# A minibinder against a bacterial cytochrome c domain-containing protein

The starting design is a helical minibinder of 90 residues, which rests mainly through its second and third helices on a bacterial cytochrome c domain-containing protein.

Target sequence: MSTFNFIGKGLLALSLAASVNLVSADEFTPEDEQRWQQQFMDSVKQGRELWTSSTLGTNGVACAQCHPNAANTHPETYPKFQKQIGKVIPLWEMINWCLRNPLEGVPLAADDPKMIAIQAYVTHERRGVKLEPGKH

Starting binder sequence: NLLLELKDENESSQFFVQEVESVLFEYSWEKGKLSRKGLKEFIKIQEKYAYKDDYTKKDFEEIEKEIKEFLEKRGLSFKEFLEALKEERQ

Binder helix 2 runs across target residues C66 to N72. Near one end, its E19 forms a salt bridge with target R126, and near the other, its F25 and W29 lie against target P102. Helix 3 sits alongside, over target V61, Q65, C66 and P68.

All structures and binding outcomes here are computed predictions, with no measured affinities behind them. Each candidate is made from the best design so far, called the reference, and compared with it. Residues belong to the binder unless marked as the target's.

## Helices 2 and 3 along the central target loop

With Q46→N, is binding to the target tightened or loosened?

Prediction: Seemingly neither. On helix 3, Q46 hydrogen-bonds to the backbone of target C66 and rests against target P68. The shorter asparagine gives up both and bonds to the backbone of target Q65, while Y51 gains a bond to the backbone of target A64. Gains and losses appear to cancel, and the reference stays.

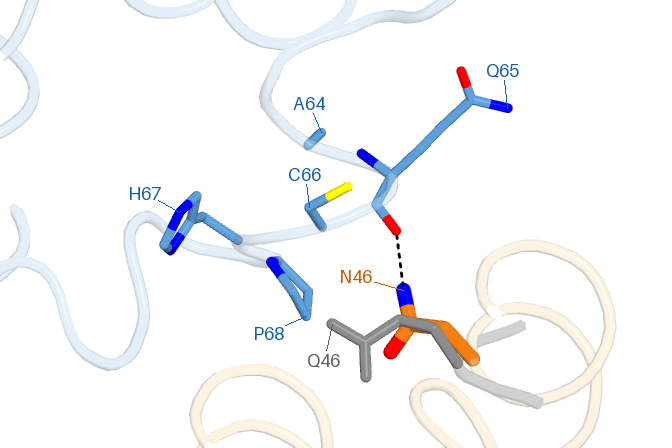
Q46→N, with the old side chain in gray, the new one in orange and target residues A64 to P68 in blue. In every panel, a dashed line is a polar contact in that particular model; the text goes by what most predictions agree on, which may be fewer bonds.

Does Q46→S make this binder stickier to the target?

Prediction: Yes, stickier. Serine also trades the glutamine's contacts for a hydrogen bond to the backbone of target Q65. Since asparagine makes that bond without benefit, the advantage probably lies in serine's smaller size, which may let the helix settle more comfortably. S46 is carried forward.

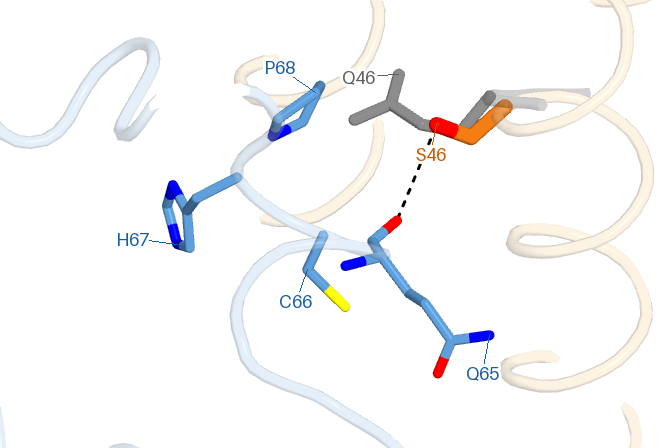
Q46→S beside target Q65, C66, H67 and P68.

Is the candidate with F15→E and K52→M worse at binding the target than the reference?

Prediction: Yes, it is worse. On helix 2, F15 lies against target R126, and glutamate turns that contact into a salt bridge. However, E19 loses its own bridge to that arginine and its bond to the backbone of target N72, and S22 leaves target A71. The glutamates may be competing. Loop position 52 has no steady target contact before or after, but it could still share the blame. Neither substitution is kept.

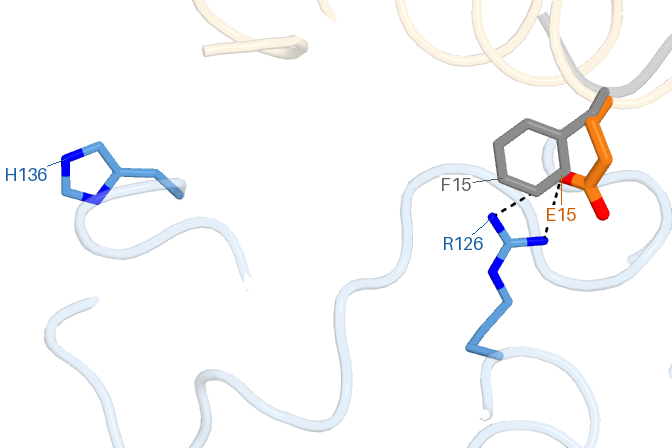
F15→E with target R126 and H136.

Which label fits S46→H: beneficial, detrimental or neutral?

Prediction: Strongly detrimental. A bulky ring replaces the small hydroxyl that bonds to the backbone of target Q65, and the binder can no longer be placed with confidence. There is probably too little room for histidine so close to the target's main chain. S46 stays.

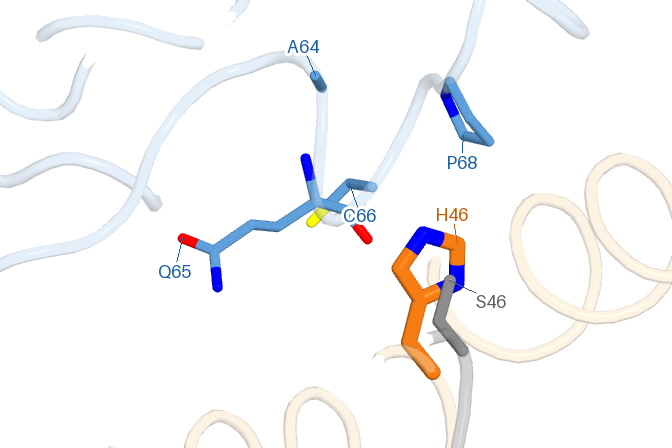
S46→H near target A64, Q65, C66 and P68.

Does E19→Y tighten or loosen binding?

Prediction: Loosened greatly, by the look of it. E19 touches target A71 and N72, bonds to the latter's backbone and pairs with target R126. The tyrosine candidate has no reliable bound arrangement. A large neutral ring cannot supply the salt bridge, which may be the main loss. E19 is retained.

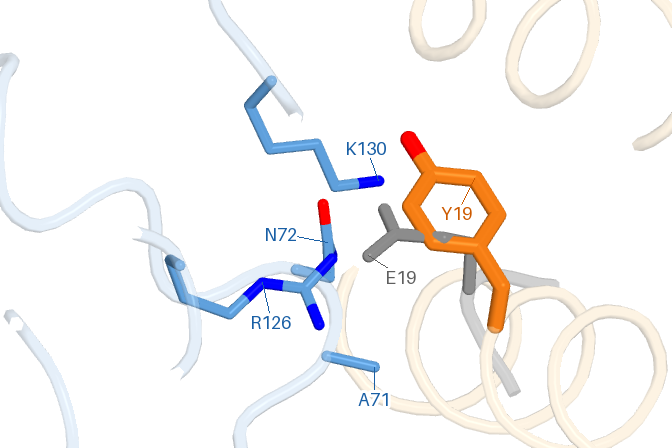
E19→Y among target A71, N72, R126 and K130.

## Helix 5 and the contact with target Q65

Is the binder stickier with E87→V?

Prediction: No, about equally sticky. E87, on helix 5, pairs with target K83 in the starting model but has no steady partner in the reference. Valine finds none either, and E30 loses its contact with target Q84 at no evident cost. The substitution is set aside.

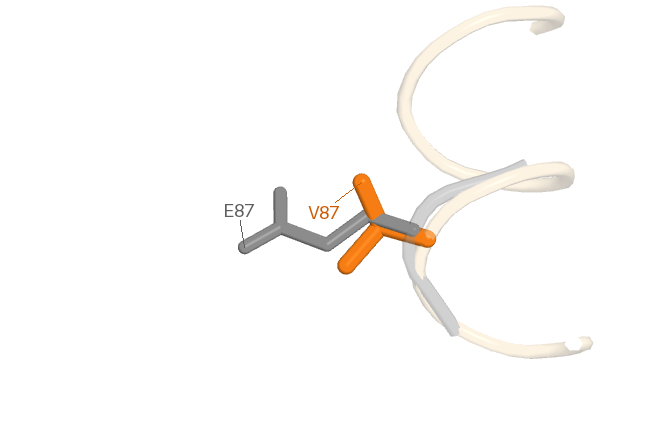
E87→V, with no target residue close enough to draw.

Does the E87→D candidate bind worse than the reference?

Prediction: No, it is equivalent. Aspartate keeps the negative charge on a shorter side chain, and neither acid holds a steady target contact. Together with the valine result, this suggests that position 87 contributes little. E87 stays.

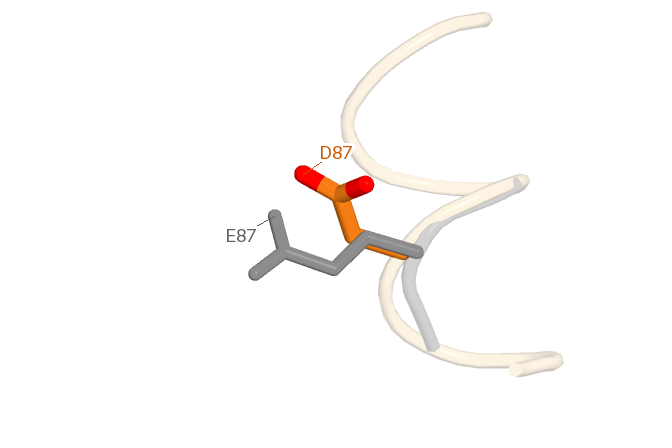
E87→D, with no target residue in drawing range.

Taken together, are L2→E and E47→D beneficial, detrimental or neutral?

Prediction: Beneficial. On helix 3, D47 keeps the hydrogen bond that E47 makes to target Q65, and a shorter side chain may lose less freedom in making it. Position 2, on helix 1, has no lasting target contact in either form. Elsewhere, E88 gains a hydrogen bond to target H74. The credit cannot be assigned to either substitution alone, and both enter the reference.

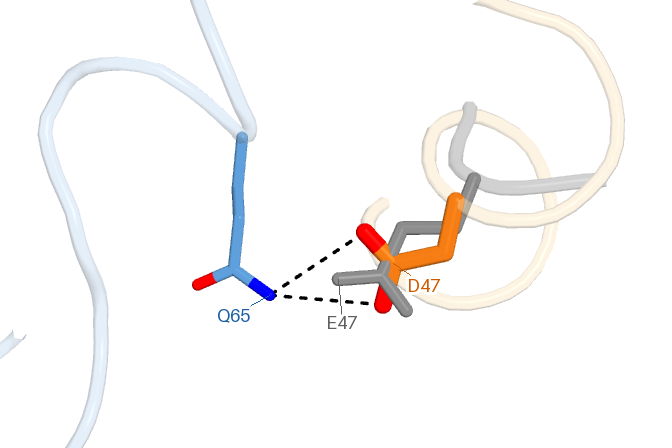
E47→D beside target Q65.

## Around target P68 and N69, and the nearby rim

With Q18→I and D47→M, is binding tightened or loosened?

Prediction: Much loosened, it appears. In the reference, Q18 on helix 2 lies against target P68 and N69 and hydrogen-bonds to the latter, while D47 bonds to target Q65. The nonpolar replacements are unsuited to those bonds, and no dependable complex emerges. Either change could be responsible, and both are dropped.

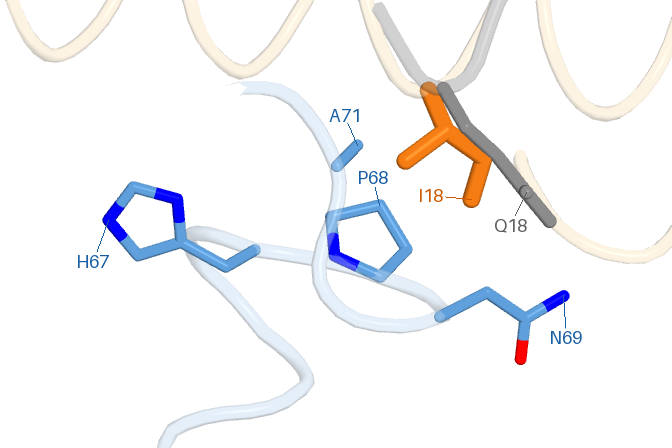
Q18→I, laid onto the earlier design's pose, with target H67, P68, N69 and A71.

Does Q18→L make the binder stickier?

Prediction: No, far less sticky. Here D47 is untouched, so changing position 18 is enough to leave the binder's placement uncertain. Leucine is close to glutamine in size but lacks its amide, which points to the hydrogen bond with target N69 as important. The reference stands.

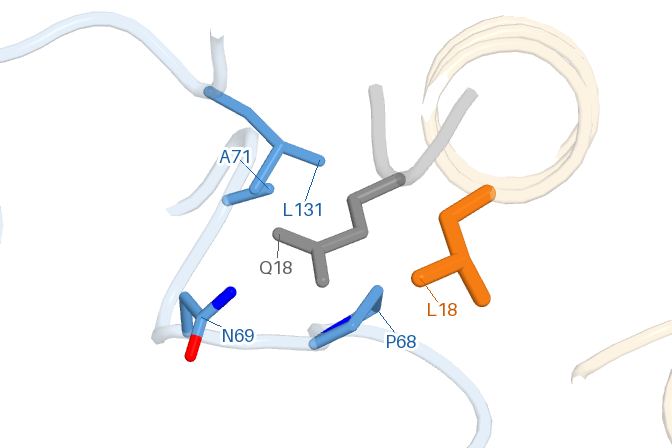
Q18→L near target P68, N69, A71 and L131.

Is the candidate with K52→M alone a worse binder than the reference?

Prediction: Yes, far worse. K52 sits in a loop without a steady target partner, yet with methionine the binder has no well-defined position on the target. The contacts do not explain this. It does caution against blaming the earlier paired result solely on F15→E. K52 is kept.

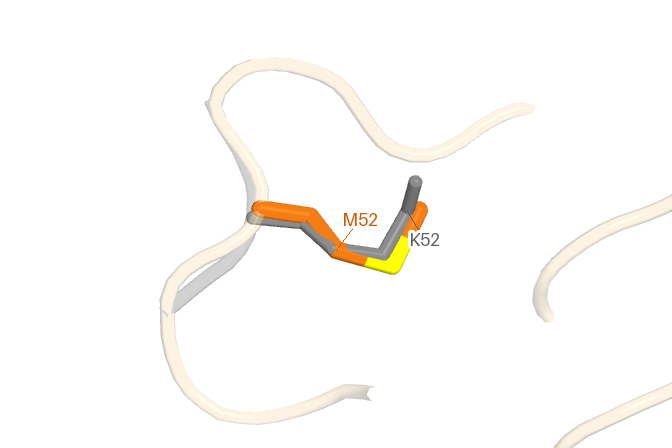
K52→M, laid onto the earlier design's pose, with no target residue near enough to draw.

Is Y51→F best called beneficial, detrimental or neutral?

Prediction: Detrimental, by a wide margin. The loop residue Y51 leans on target P68. Phenylalanine keeps the ring and removes only the hydroxyl, yet the docking becomes unreliable. The hydroxyl may matter for a polar contact, such as the bond to the backbone of target A64 seen with Q46→N, although the reference does not show that bond. Y51 stays.

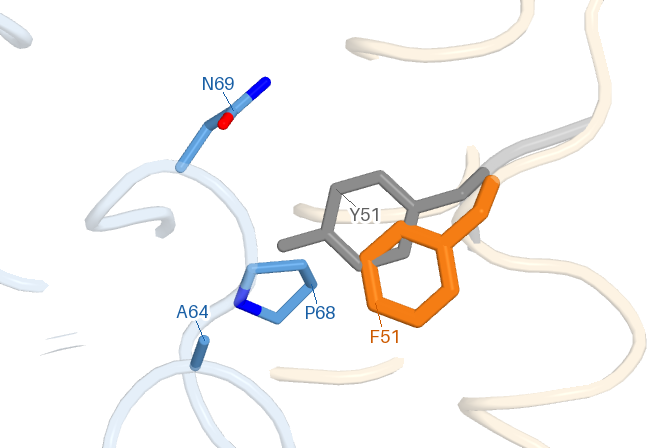
Y51→F, laid onto the earlier design's pose, with target A64, P68 and N69.

With S22→T, does binding tighten or loosen?

Prediction: It loosens, by the look of it. S22, on helix 2, bonds to the backbone of target C66 and nestles against target A71 and N72. Threonine keeps all this and also touches target H67, but E26 loses its contact with that histidine and E19 loses target A71. The extra methyl group seems to displace its neighbors in a snug site, and serine is retained.

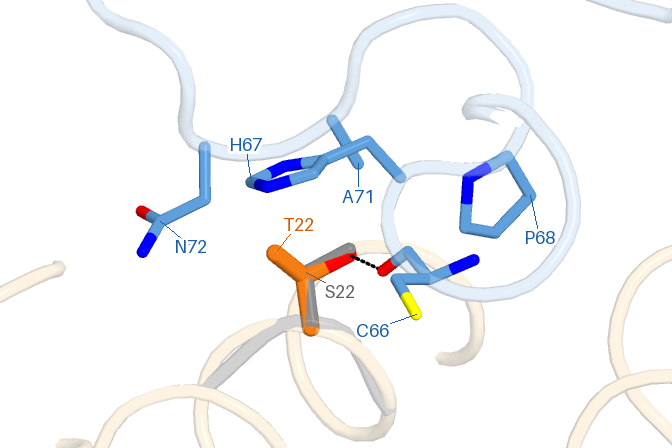
S22→T among target C66, H67, P68, A71 and N72.

Do S46→Q and E88→S make the binder stickier?

Prediction: No, less sticky. Glutamine rests on target Q65 and P68 but lacks serine's backbone bond. On helix 5, E88 bonds to target H74 and, through its backbone, to target K135, whereas S88 offers only a bond from its backbone to target H74. The binder shifts: V23 meets target N72 and L39 meets target V61, while E26 leaves target H67 and D47 loses its bond to target Q65. The result fits the earlier preference for S46, though the two effects are not separated. Neither change is adopted.

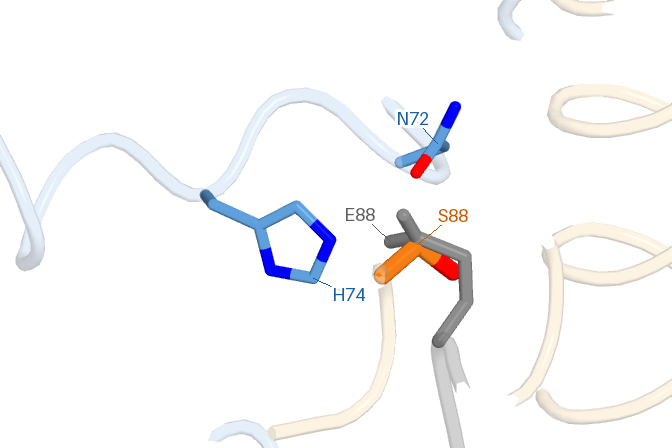
E88→S with target N72 and H74.

Is the candidate with Q18→V and A50→P worse at binding than the reference?

Prediction: Yes, much worse. Both Q18 and the loop residue A50 touch target P68 in the reference, and the candidate finds no convincing fit. Valine cannot make the side-chain bond to target N69 and is a poor helix former, while proline restricts the loop's backbone. Either could do the damage, and both are discarded.

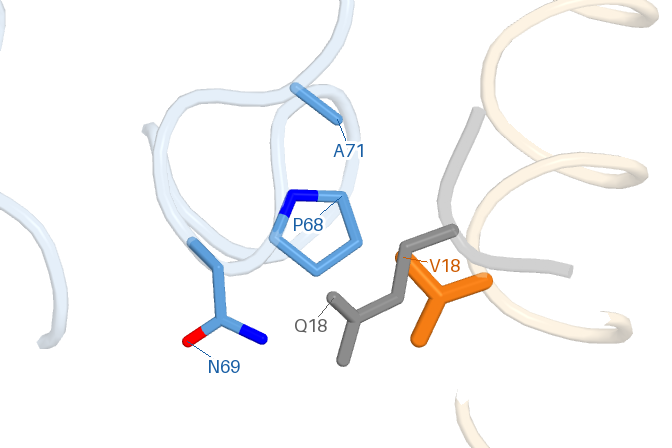
Q18→V beside target P68, N69 and A71.

Which describes Q18→N: beneficial, detrimental or neutral?

Prediction: Beneficial. Asparagine keeps the contact with target P68 and the hydrogen bond to target N69, though it no longer presses against the latter. It carries the same amide on a chain one carbon shorter, which plausibly spans this gap with less slack. N18 joins the reference.

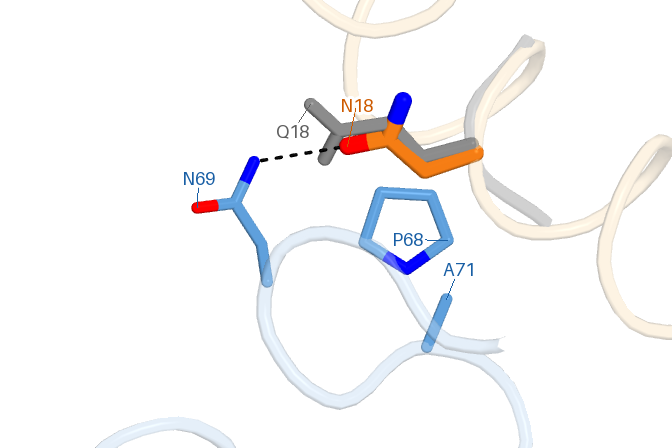
Q18→N beside target P68, N69 and A71.

With E9→N, is binding tightened or loosened?

Prediction: Neither, it seems. Position 9 lies in a loop, and neither residue engages the target steadily, so its negative charge appears dispensable. The reference keeps E9.

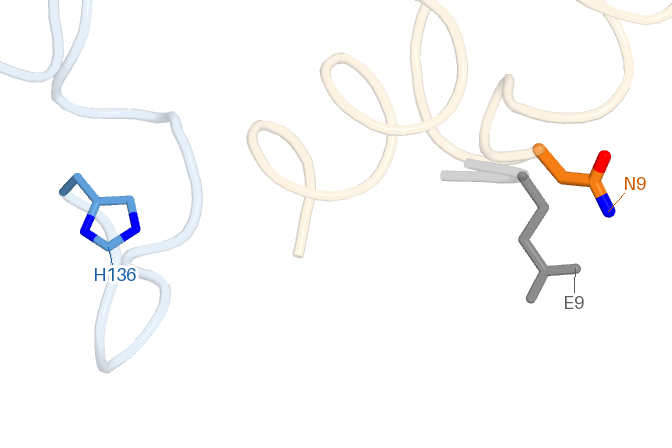
E9→N with target H136.

Does N18→W make this binder stickier?

Prediction: No, much less sticky. The largest side chain replaces a compact amide fitted against target P68 and N69, and the modelled complex becomes uncertain. Tryptophan can donate a hydrogen bond, but probably has neither the room nor the geometry to do so here. N18 stays.

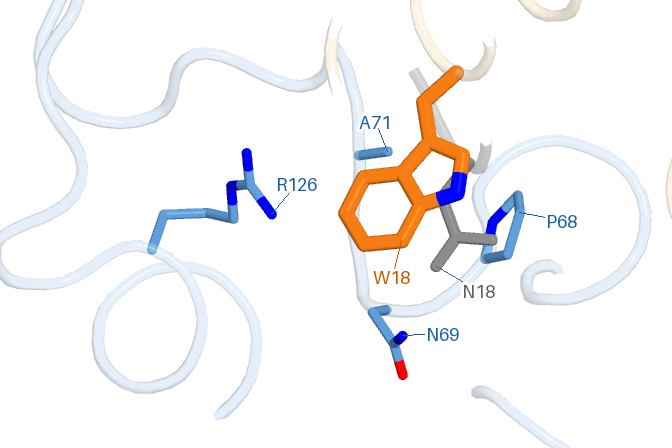
N18→W near target P68, N69, A71 and R126.

## Helix 3 over target V61

Is the I43→V candidate worse at binding the target than the reference?

Prediction: No, it is better. Valine is one carbon smaller than isoleucine and keeps the same contacts with target V61 and Q65. Along the same helix, L39 now reaches target V61 and R36 lies against target E104. Trimming the side chain may let helix 3 sit closer. V43 is carried forward.

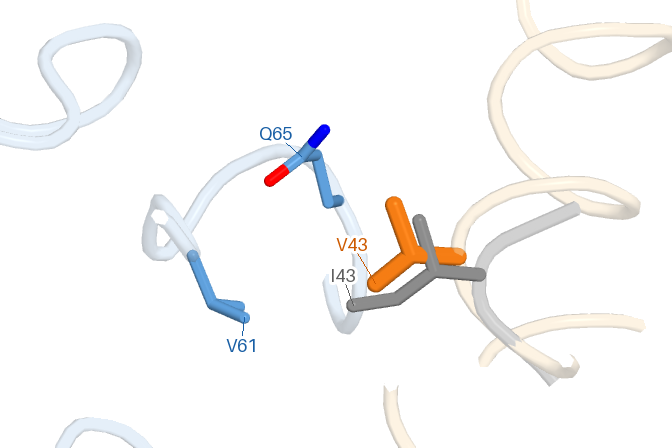
I43→V beside target V61 and Q65.

## The resulting design and what the target wants

The best design combines L2→E, Q18→N, I43→V, Q46→S and E47→D. It is predicted to bind far better than the starting design, and its interface is modelled with confidence.

Final binder sequence: NELLELKDENESSQFFVNEVESVLFEYSWEKGKLSRKGLKEFVKISDKYAYKDDYTKKDFEEIEKEIKEFLEKRGLSFKEFLEALKEERQ

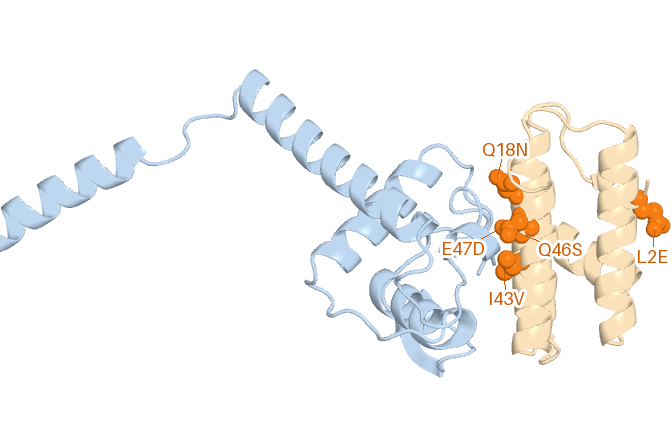
The whole final complex, with the target in pale blue, the binder in pale orange and the side chains that differ from the start as orange spheres.

The predictions favor compact polar side chains along the target's stretch from Q65 to N72, where much of the hydrogen bonding is to backbone. Serine suits position 22, bonding to target C66, H67 and A71, and position 46, bonding to target Q65. Position 18 does best with a short amide facing target N69, and position 43 with a small hydrophobic residue on target V61. D47 also bonds to target Q65, though its predicted benefit is seen only together with E2.

Around this center, the predictions favor keeping glutamate at 19 opposite target R126, tyrosine at 51 against target P68 and the backbone of target A64, and, for unclear reasons, lysine at 52. F25, W29, L39 and F42 provide nonpolar cover over target V61, C66, W97 and P102, and R36 pairs with target E104, but no candidate tests these positions. Positions 9 and 87 tolerate the substitutions tried.

The predictions argue against adding bulk at 22 or 46, placing nonpolar or aromatic residues at 18, swapping the acid at 19 for an aromatic ring, and removing the hydroxyl at 51. They tend to favor a shorter side chain that preserves the chemistry of its contact.